Substitutions in a minibinder for Thap domain-containing protein 9

The target is Thap domain-containing protein 9 from Formicinae, or possibly one domain of it.

Target sequence: MSINAEPGFQDVLSALRQLKDEDRDCNLVFDSLAIRKQVMWDKQCQKYIGYCNYGNELHLEGSGTVATEVLVFMLVGISGKWKWPIGYFFIDKIKAVIQAEIIKTAFTLAGNAGVRVCSITCDGAITNIRTLEILG

Starting minibinder: NIIYAVIEALFSILRSVMAKYNSSPSGKKKIKENYKKIFKKVLKKVKKFVKKKYKKKLSKKEIEEIIEIAEKIIKKLLKLLIKFDIN

Backbone model:
């Protein structure tokens, strides 16, 4: 899974583990960003694997379609002292159950880095509302 | 896939640049300047990465299109950081 594999992510983990206790509460923020088809070699229909990759830790398969968005995740320290983009996923109209599993994984990884996710922020899209309902 | 590699590099570069700013919140005026500096620095590094890696593989027009995509993504990420940093 790309969320934890990058060299820059190890620097984030080190920084999070060094936080003072008063700075460990954070907000998990996620949103999606559109990407242009021209770069995706989309002149032809592509039955491509790997574009919708939800990570090995979730034991989920990619959709086989060309990704149209990047789903991004950030942690924002509530004390206002830090913000880290922590992960991204290539998606095409992600389903709420899949998004909820990604968020649960983010909670576990944040906890392992010693920070506490106190809130979740996203826009009011129907899929995001359903995702939050699934999480409870 | 070229866009996946560019986005991976973009995130790595953004994290590296942001490390300088993450424990030193500035005044309101300096906050605007810090985000502008971050954008310029990340974009410059992403442009260098894309040109170096794909100069021989892609046309000039294709490279420019990839950079435009990266620029939009950087702007959106910084906009999210501003939206949720109400200091």
């Amino acid at each position: 899974m790309s969320i934890n594999a990058e060299p820059g992510f190890q620097d984030v983990l080190s920084a999070l583990r060094q936080l003072k206790d008063e700075d460990r509460d954070c907000n998990l923020v996620f949103d999606s960003l559109a990407i242009r088809k021209q770069v995706m070699w989309d002149k032809q229909c592509q039955k491509y694997i790997g574009y919708c990759n939800y990570g090995n830790e979730l034991h989920l398969e990619g959709s086989g379609t060309v990704a149209t968005e990047v789903l991004v995740f950030m942690l924002v320290g509530i004390s206002g002292k830090w913000k880290w983009p922590i992960g991204y996923f290539f998606i095409d109209k992600i389903k709420a159950v899949i998004q909820a599993e990604i968020i649960k994984t983010a909670f576990t990884l944040a906890g392992n880095a010693g920070v506490r996710v106190c809130s979740i922020t996203c826009d009011g899209a129907i899929t995001n509302i359903r995702t939050l309902e699934i999480l409870g | 896939n070229i866009i996946y590699a560019v986005i991976e590099a973009l995130f790595s570069i953004l994290r590296s640049v942001m490390a300088k700013y993450n424990s030193s919140p500035s005044g309101k005026k300096k906050i605007k300047e810090n985000y502008k500096k971050i954008f310029k620095k990340v974009l410059k590094k992403v442009k260098k990465f894309v040109k170096k890696k794909y100069k021989k593989k892609l046309s000039k027009k294709e490279i420019e299109e990839i950079i435009e995509i990266a620029e939009k993504i950087i702007k959106k990420l910084l906009k999210l950081l501003i939206k949720f940093d109400i200091n």

All structures and binding outcomes here come from computation, and none from measurement.

The first step is N22I. In helix 1 of the binder, Asn22 rests against the target's Trp82 and Trp84 and hydrogen bonds to the backbone of Lys83. Our model suggests that N22I hinders recognition of the target. The variant has no reliable pose, but isoleucine cannot make that side-chain hydrogen bond, which may be the cost. The starting design remains the template, meaning the best design so far.

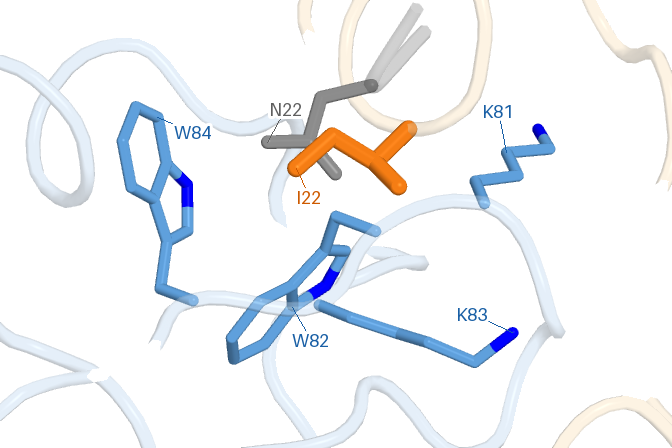
N22I near the target's Trp82, Lys83 and Trp84, with the old side chain gray, the new one orange and target residues blue. These views use one predicted model apiece and draw its polar contacts as dashes; the text goes by what most predictions agree on, which may be fewer bonds.

Next is L81V, in helix 3. Leu81 touches the target's Met74 and Lys83, and its backbone hydrogen bonds to that lysine. Introduced into the binder, L81V gives a lower predicted affinity. Its placement on the target is uncertain. Valine is still hydrophobic but shorter, so it probably fills the space less well. Leu81 stays.

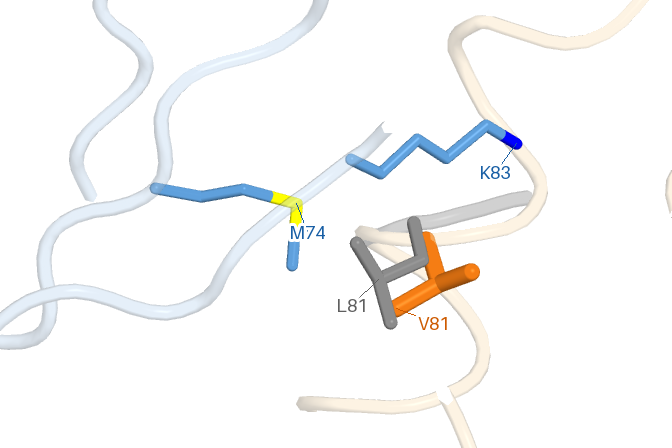
L81V beside the target's Met74 and Lys83.

S12R changes a helix 1 serine that has no consistent contact with the target. The short version for S12R: likely no change in binding. Arginine finds no lasting partner either, so its length and charge seem to go unused. The template keeps serine.

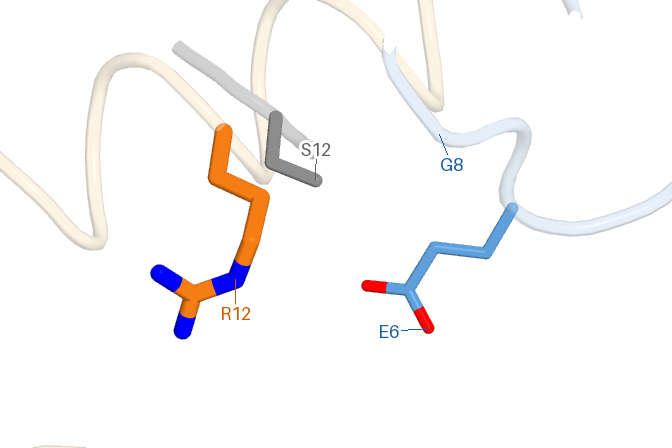
S12R with the target's Glu6 and Gly8.

N22T returns to the asparagine that meets the target's Trp82, Trp84 and Lys83 backbone. The N22T variant is predicted to bind less well than the template, and it is dropped. No dependable pose emerges. Threonine can hydrogen bond, but its hydroxyl sits closer to the helix than asparagine's amide and may not reach the target backbone.

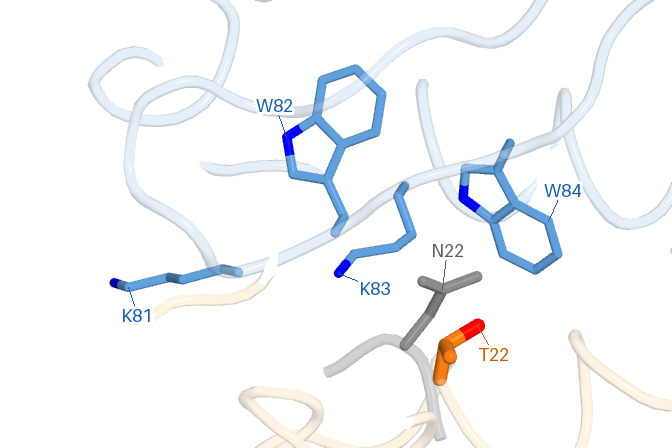
N22T near the target's Trp82, Lys83 and Trp84.

I66F replaces a helix 3 isoleucine that makes no regular contact with the target. Our model suggests that I66F impairs recognition, so Ile66 stays. The variant cannot be docked with confidence, and the contacts do not explain the loss. Possibly the ring disturbs the binder's own helix packing.

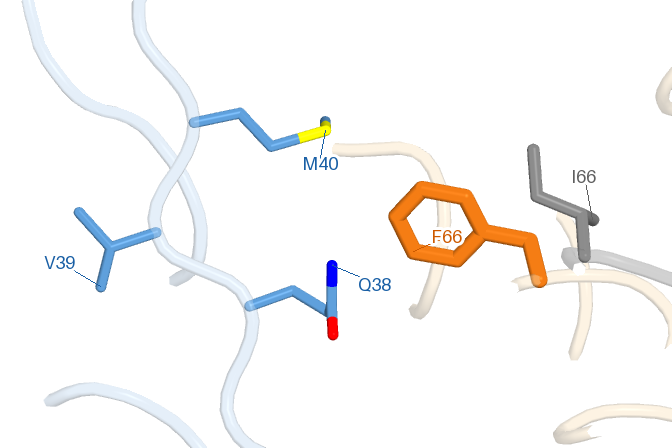
I66F with the target's Gln38, Val39 and Met40.

Y4I acts near the start of helix 1, where Tyr4 lies against the target's Phe90. With Y4I in the binder, the computed affinity is compromised. The pose is unresolved, but a plausible reason is that isoleucine cannot reproduce the broad contact between two aromatic rings. Tyr4 is retained.

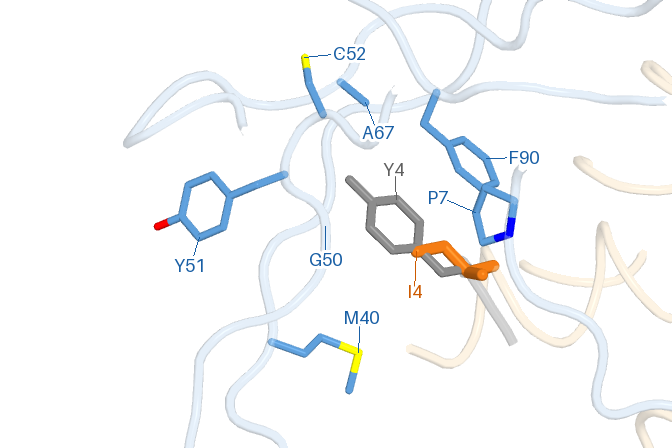
Y4I among the target's Pro7, Tyr51 and Phe90.

The next substitution is L77W, at a helix 3 leucine that contacts the target's Val72 and Met74. The short version for L77W: likely worse binding. There is no trustworthy pose to inspect. Tryptophan suits a hydrophobic patch chemically, but its rigid double ring may be too large to fit against these strand residues. The template is unchanged.

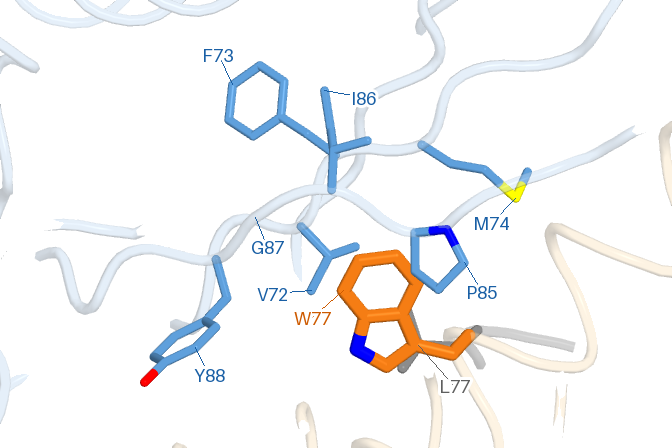
L77W facing the target's Val72, Met74 and Pro85.

N22V again replaces the asparagine by the target's Trp82, Trp84 and Lys83 backbone. In the predictions, the N22V variant performs worse than the template and is set aside. It too lacks a convincing pose. Isoleucine, threonine and valine all lack the amide, and all branch at the beta carbon, which helices tend to disfavor. These steps cannot separate the two explanations.

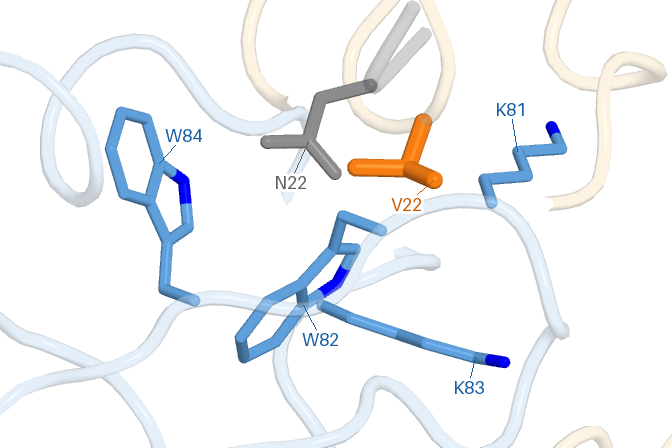
N22V near the target's Trp82, Lys83 and Trp84.

E8N changes a helix 1 glutamate that only grazes the target's Glu6 and Tyr88. Our model suggests that E8N greatly enhances recognition of the target. Asn8 hydrogen bonds to the target's Gln10 and Tyr88 and also leans on that tyrosine. A short, neutral amide seems to fit these partners, and it removes a negative charge near the target's Glu6.

Elsewhere, the binder's Asn1 gains backbone hydrogen bonds with the target's Ser2 and Ile3, and Tyr4 reaches the target's Ala5. The binder's Ile3, Leu14 and Leu77 lose contact with the target's Met40, Pro85 and Met74, respectively. E8N joins the template.

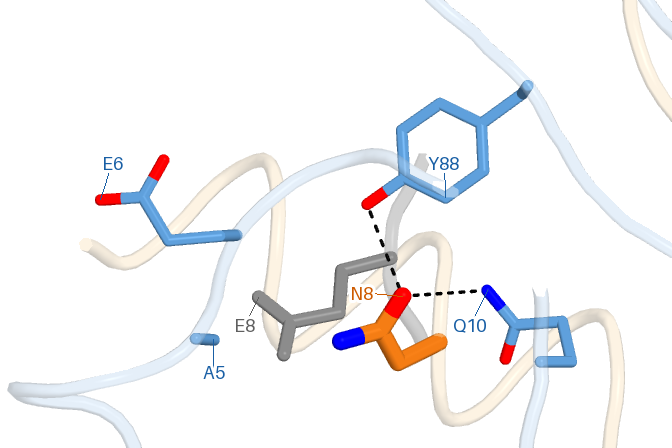
E8N among the target's Glu6, Gln10 and Tyr88.

F11V alters helix 1 where Phe11 covers the target's Gln10, Pro85, Gly87 and Tyr88. Introduced into the binder, F11V sharply reduces the predicted affinity. No pose can be assigned reliably. Glycine's lack of a side chain leaves room for a ring to lie against the strand, and valine probably leaves that room empty. Phe11 stays.

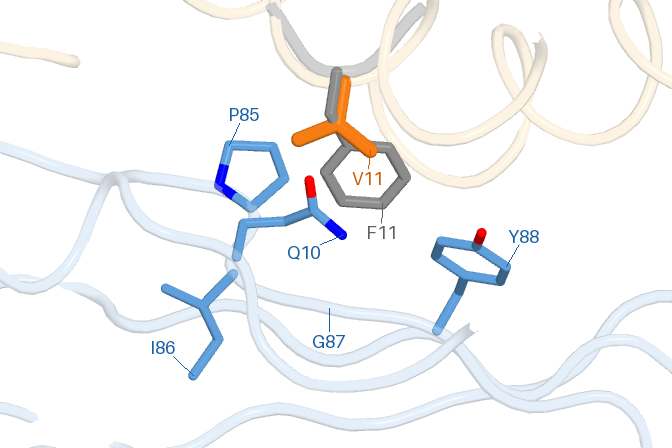
F11V laid onto the earlier design's pose, with the target's Gln10, Pro85, Gly87 and Tyr88.

L80Y changes the helix 3 leucine that sits against the target's Asp31 and Met74. The short version for L80Y: likely much worse binding. The model settles on no clear pose. As at position 77, a bulky aromatic group may hold the helix away from the target's strands. The leucine is kept.

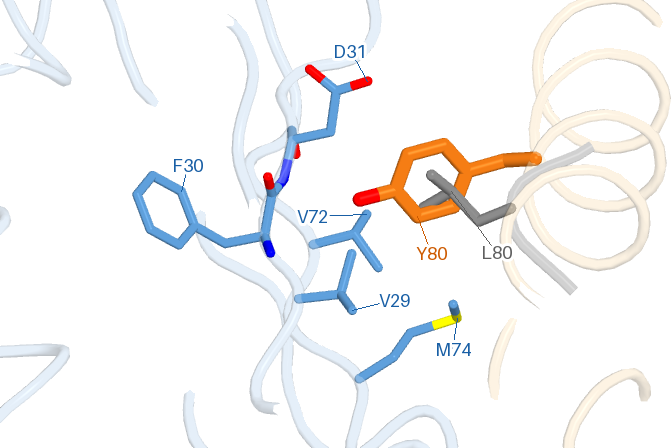
L80Y facing the target's Val29, Asp31 and Met74.

N8F replaces the asparagine that hydrogen bonds to the target's Gln10 and Tyr88 and touches the tyrosine. The N8F variant is expected to bind far more weakly than the template. Phe8 contacts only the target's Gln10, and the binder's Asn1 loses its backbone bonds to the target's Ser2 and Ile3. The binder's Arg15 gains contacts with the target's Gln10 and Pro85, apparently without compensating. Taken with the original glutamate, this suggests that the site favors a small, neutral hydrogen-bonding group. Asn8 stays.

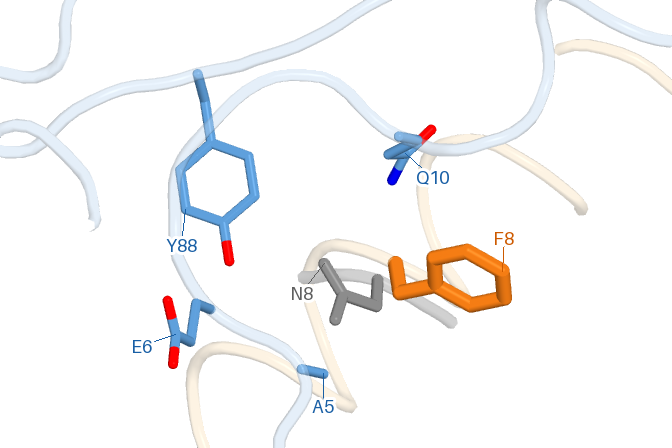
N8F among the target's Glu6, Gln10 and Tyr88.

R15H is further along helix 1, where the template's Arg15 rests on the target's Val12 and Trp84. Our model suggests that R15H improves recognition. Histidine keeps both contacts and adds a hydrogen bond to the backbone of the target's Pro85. The binder's Asn8, Phe11 and Leu14 also gain contacts with the target's Glu6 backbone, Ile86 and Pro85, respectively. A compact ring that both packs and hydrogen bonds may let the helix seat more closely. R15H is carried forward.

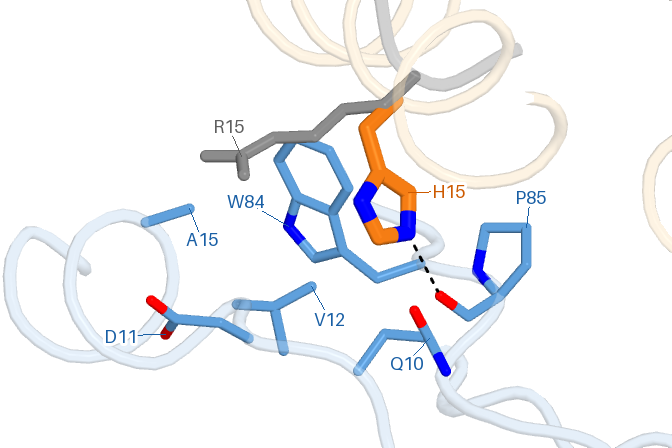
R15H beside the target's Val12, Trp84 and Pro85.

L81D revisits Leu81, which now touches the target's Met74, Lys83 and Pro85. Introduced into the binder, L81D severely compromises the modelled affinity. Asp81 forms a salt bridge with the target's Lys83 but leaves Met74 and Pro85. The pose shifts, and the binder's Asn1 loses its hold on the target's Ser2, Ile3 and Ile49. Like the valine result, this suggests a need for leucine's hydrophobic reach, which a salt bridge does not replace. Leu81 remains.

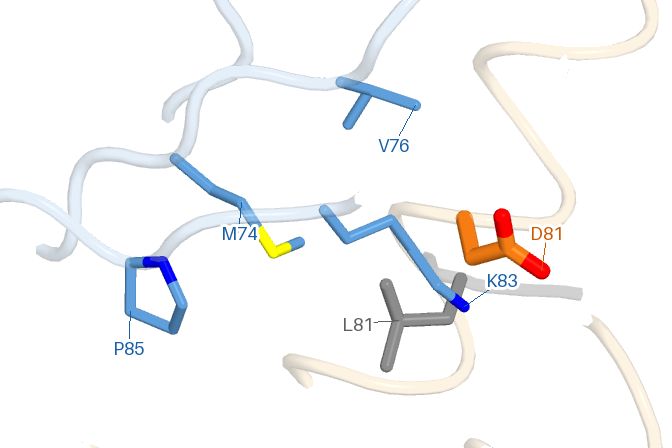
L81D among the target's Met74, Lys83 and Pro85.

N1M changes the binder's first residue, which pairs backbone to backbone with the target's Ser2 and Ile3 and touches Ile49. The short version for N1M: likely about the same binding. Methionine gives up those hydrogen bonds and lies against the target's Cys45, Lys47 and Ile49, while the binder's Asn22 regains the target's Trp84. The added packing may roughly offset the lost bonds. The template keeps Asn1.

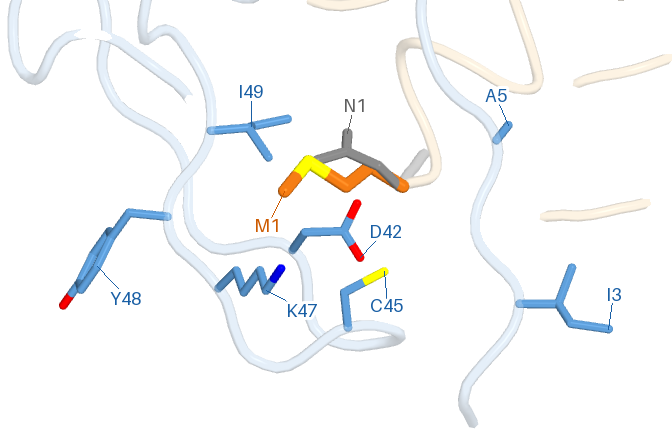
N1M with the target's Ile3, Cys45, Lys47 and Ile49.

I2V trims the first residue of helix 1, which touches the target's Asp42 and hydrogen bonds to it through the binder backbone. The I2V variant is predicted to perform on par with the template. Valine loses the packing but keeps the hydrogen bond, so the backbone probably matters more here than the side chain. Ile2 stays.

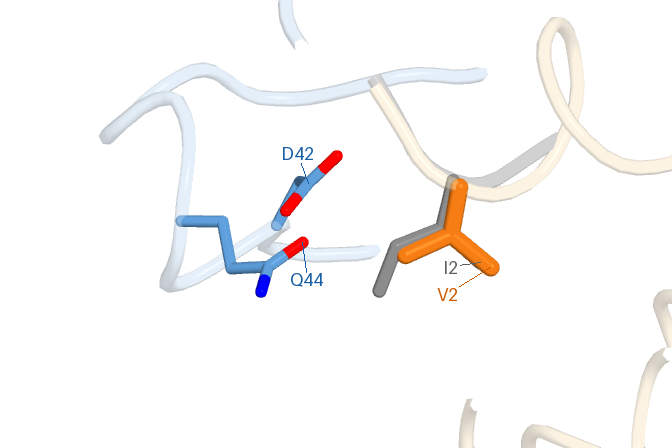
I2V next to the target's Asp42 and Gln44.

K76R swaps a helix 3 lysine that lies on the target's Asp31 and Leu33 and forms a salt bridge with the aspartate. Our model suggests that K76R leaves recognition essentially unaffected. Arginine keeps the salt bridge and the Leu33 contact, and adds a hydrogen bond to the backbone of the target's Ser32. Either long, positive side chain seems adequate, and Lys76 is retained.

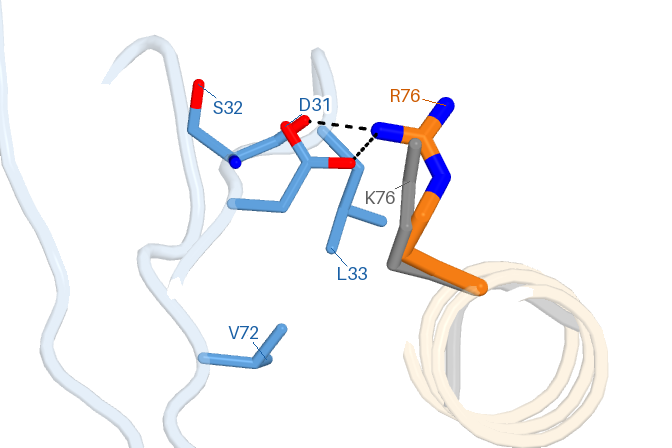
K76R beside the target's Asp31, Ser32 and Leu33.

L14R changes the helix 1 leucine that rests on the target's Pro85. With L14R in the binder, the expected affinity falls steeply. The variant's pose is uncertain. Arginine would probably bury a charge against nonpolar surface, near the target's positive Lys83. Leu14 stays.

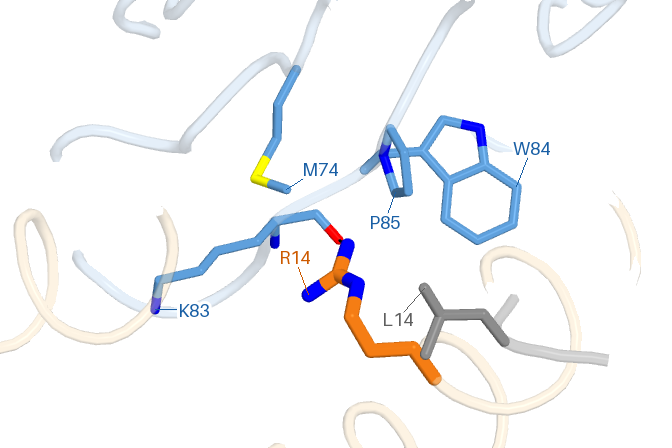
L14R near the target's Met74, Lys83 and Pro85.

N1S replaces Asn1, with its backbone bonds to the target's Ser2 and Ile3 and its contact with Ile49. The short version for N1S: likely better binding. Serine leaves Ile49 but keeps both bonds, adds another backbone bond with the target's Ala5, and hydrogen bonds to the target's Asp42. The binder's Ile2 and Lys57 gain contacts with the target's Gln44 and Lys43, while the binder's Glu62 leaves the target's Met40. Where methionine trades backbone pairing for packing, small, polar serine seems to let that pairing extend. N1S joins the template.

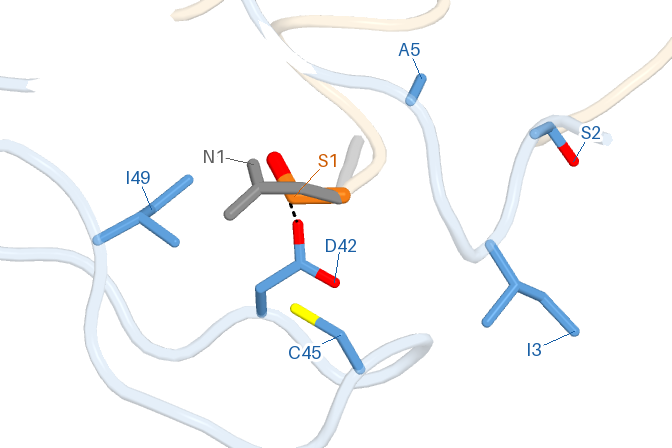
N1S among the target's Ser2, Ile3, Ala5 and Asp42.

The best design overall is N1S+E8N+R15H. It has a confidently modelled interface and is predicted to bind far better than the starting design.

Final sequence: SIIYAVINALFSILHSVMAKYNSSPSGKKKIKENYKKIFKKVLKKVKKFVKKKYKKKLSKKEIEEIIEIAEKIIKKLLKLLIKFDIN

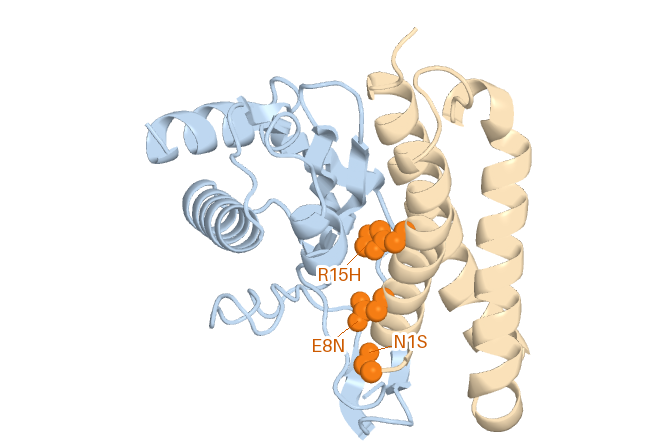
The final complex, with the target pale blue, the binder pale orange and the side chains that differ from the start as orange spheres.

For this target, the predictions favor a hydrophobic face built from binder helices 1 and 3. That means aromatic rings at position 4, by the target's Phe90, and position 11, over its Pro85 to Tyr88 strand. It also means leucines at 14, 77, 80 and 81, against the target's Val72, Met74 and Pro85.

Around that face, the predictions favor compact hydrogen-bonding side chains. Asn8, the largest predicted gain, serves the target's Gln10 and Tyr88. His15 and Asn22 meet the target's backbone at Pro85 and Lys83, and Ser1 engages its N-terminus and Asp42. Position 76 accepts lysine or arginine opposite the target's Asp31, and positions 2 and 12 tolerate the substitutions tried.

The changes to avoid, on these predictions, are smaller aliphatic side chains at 4, 11 or 81, bulky rings at 8, 66, 77 or 80, arginine at 14, an acidic residue at 8 or 81, and beta-branched residues at 22.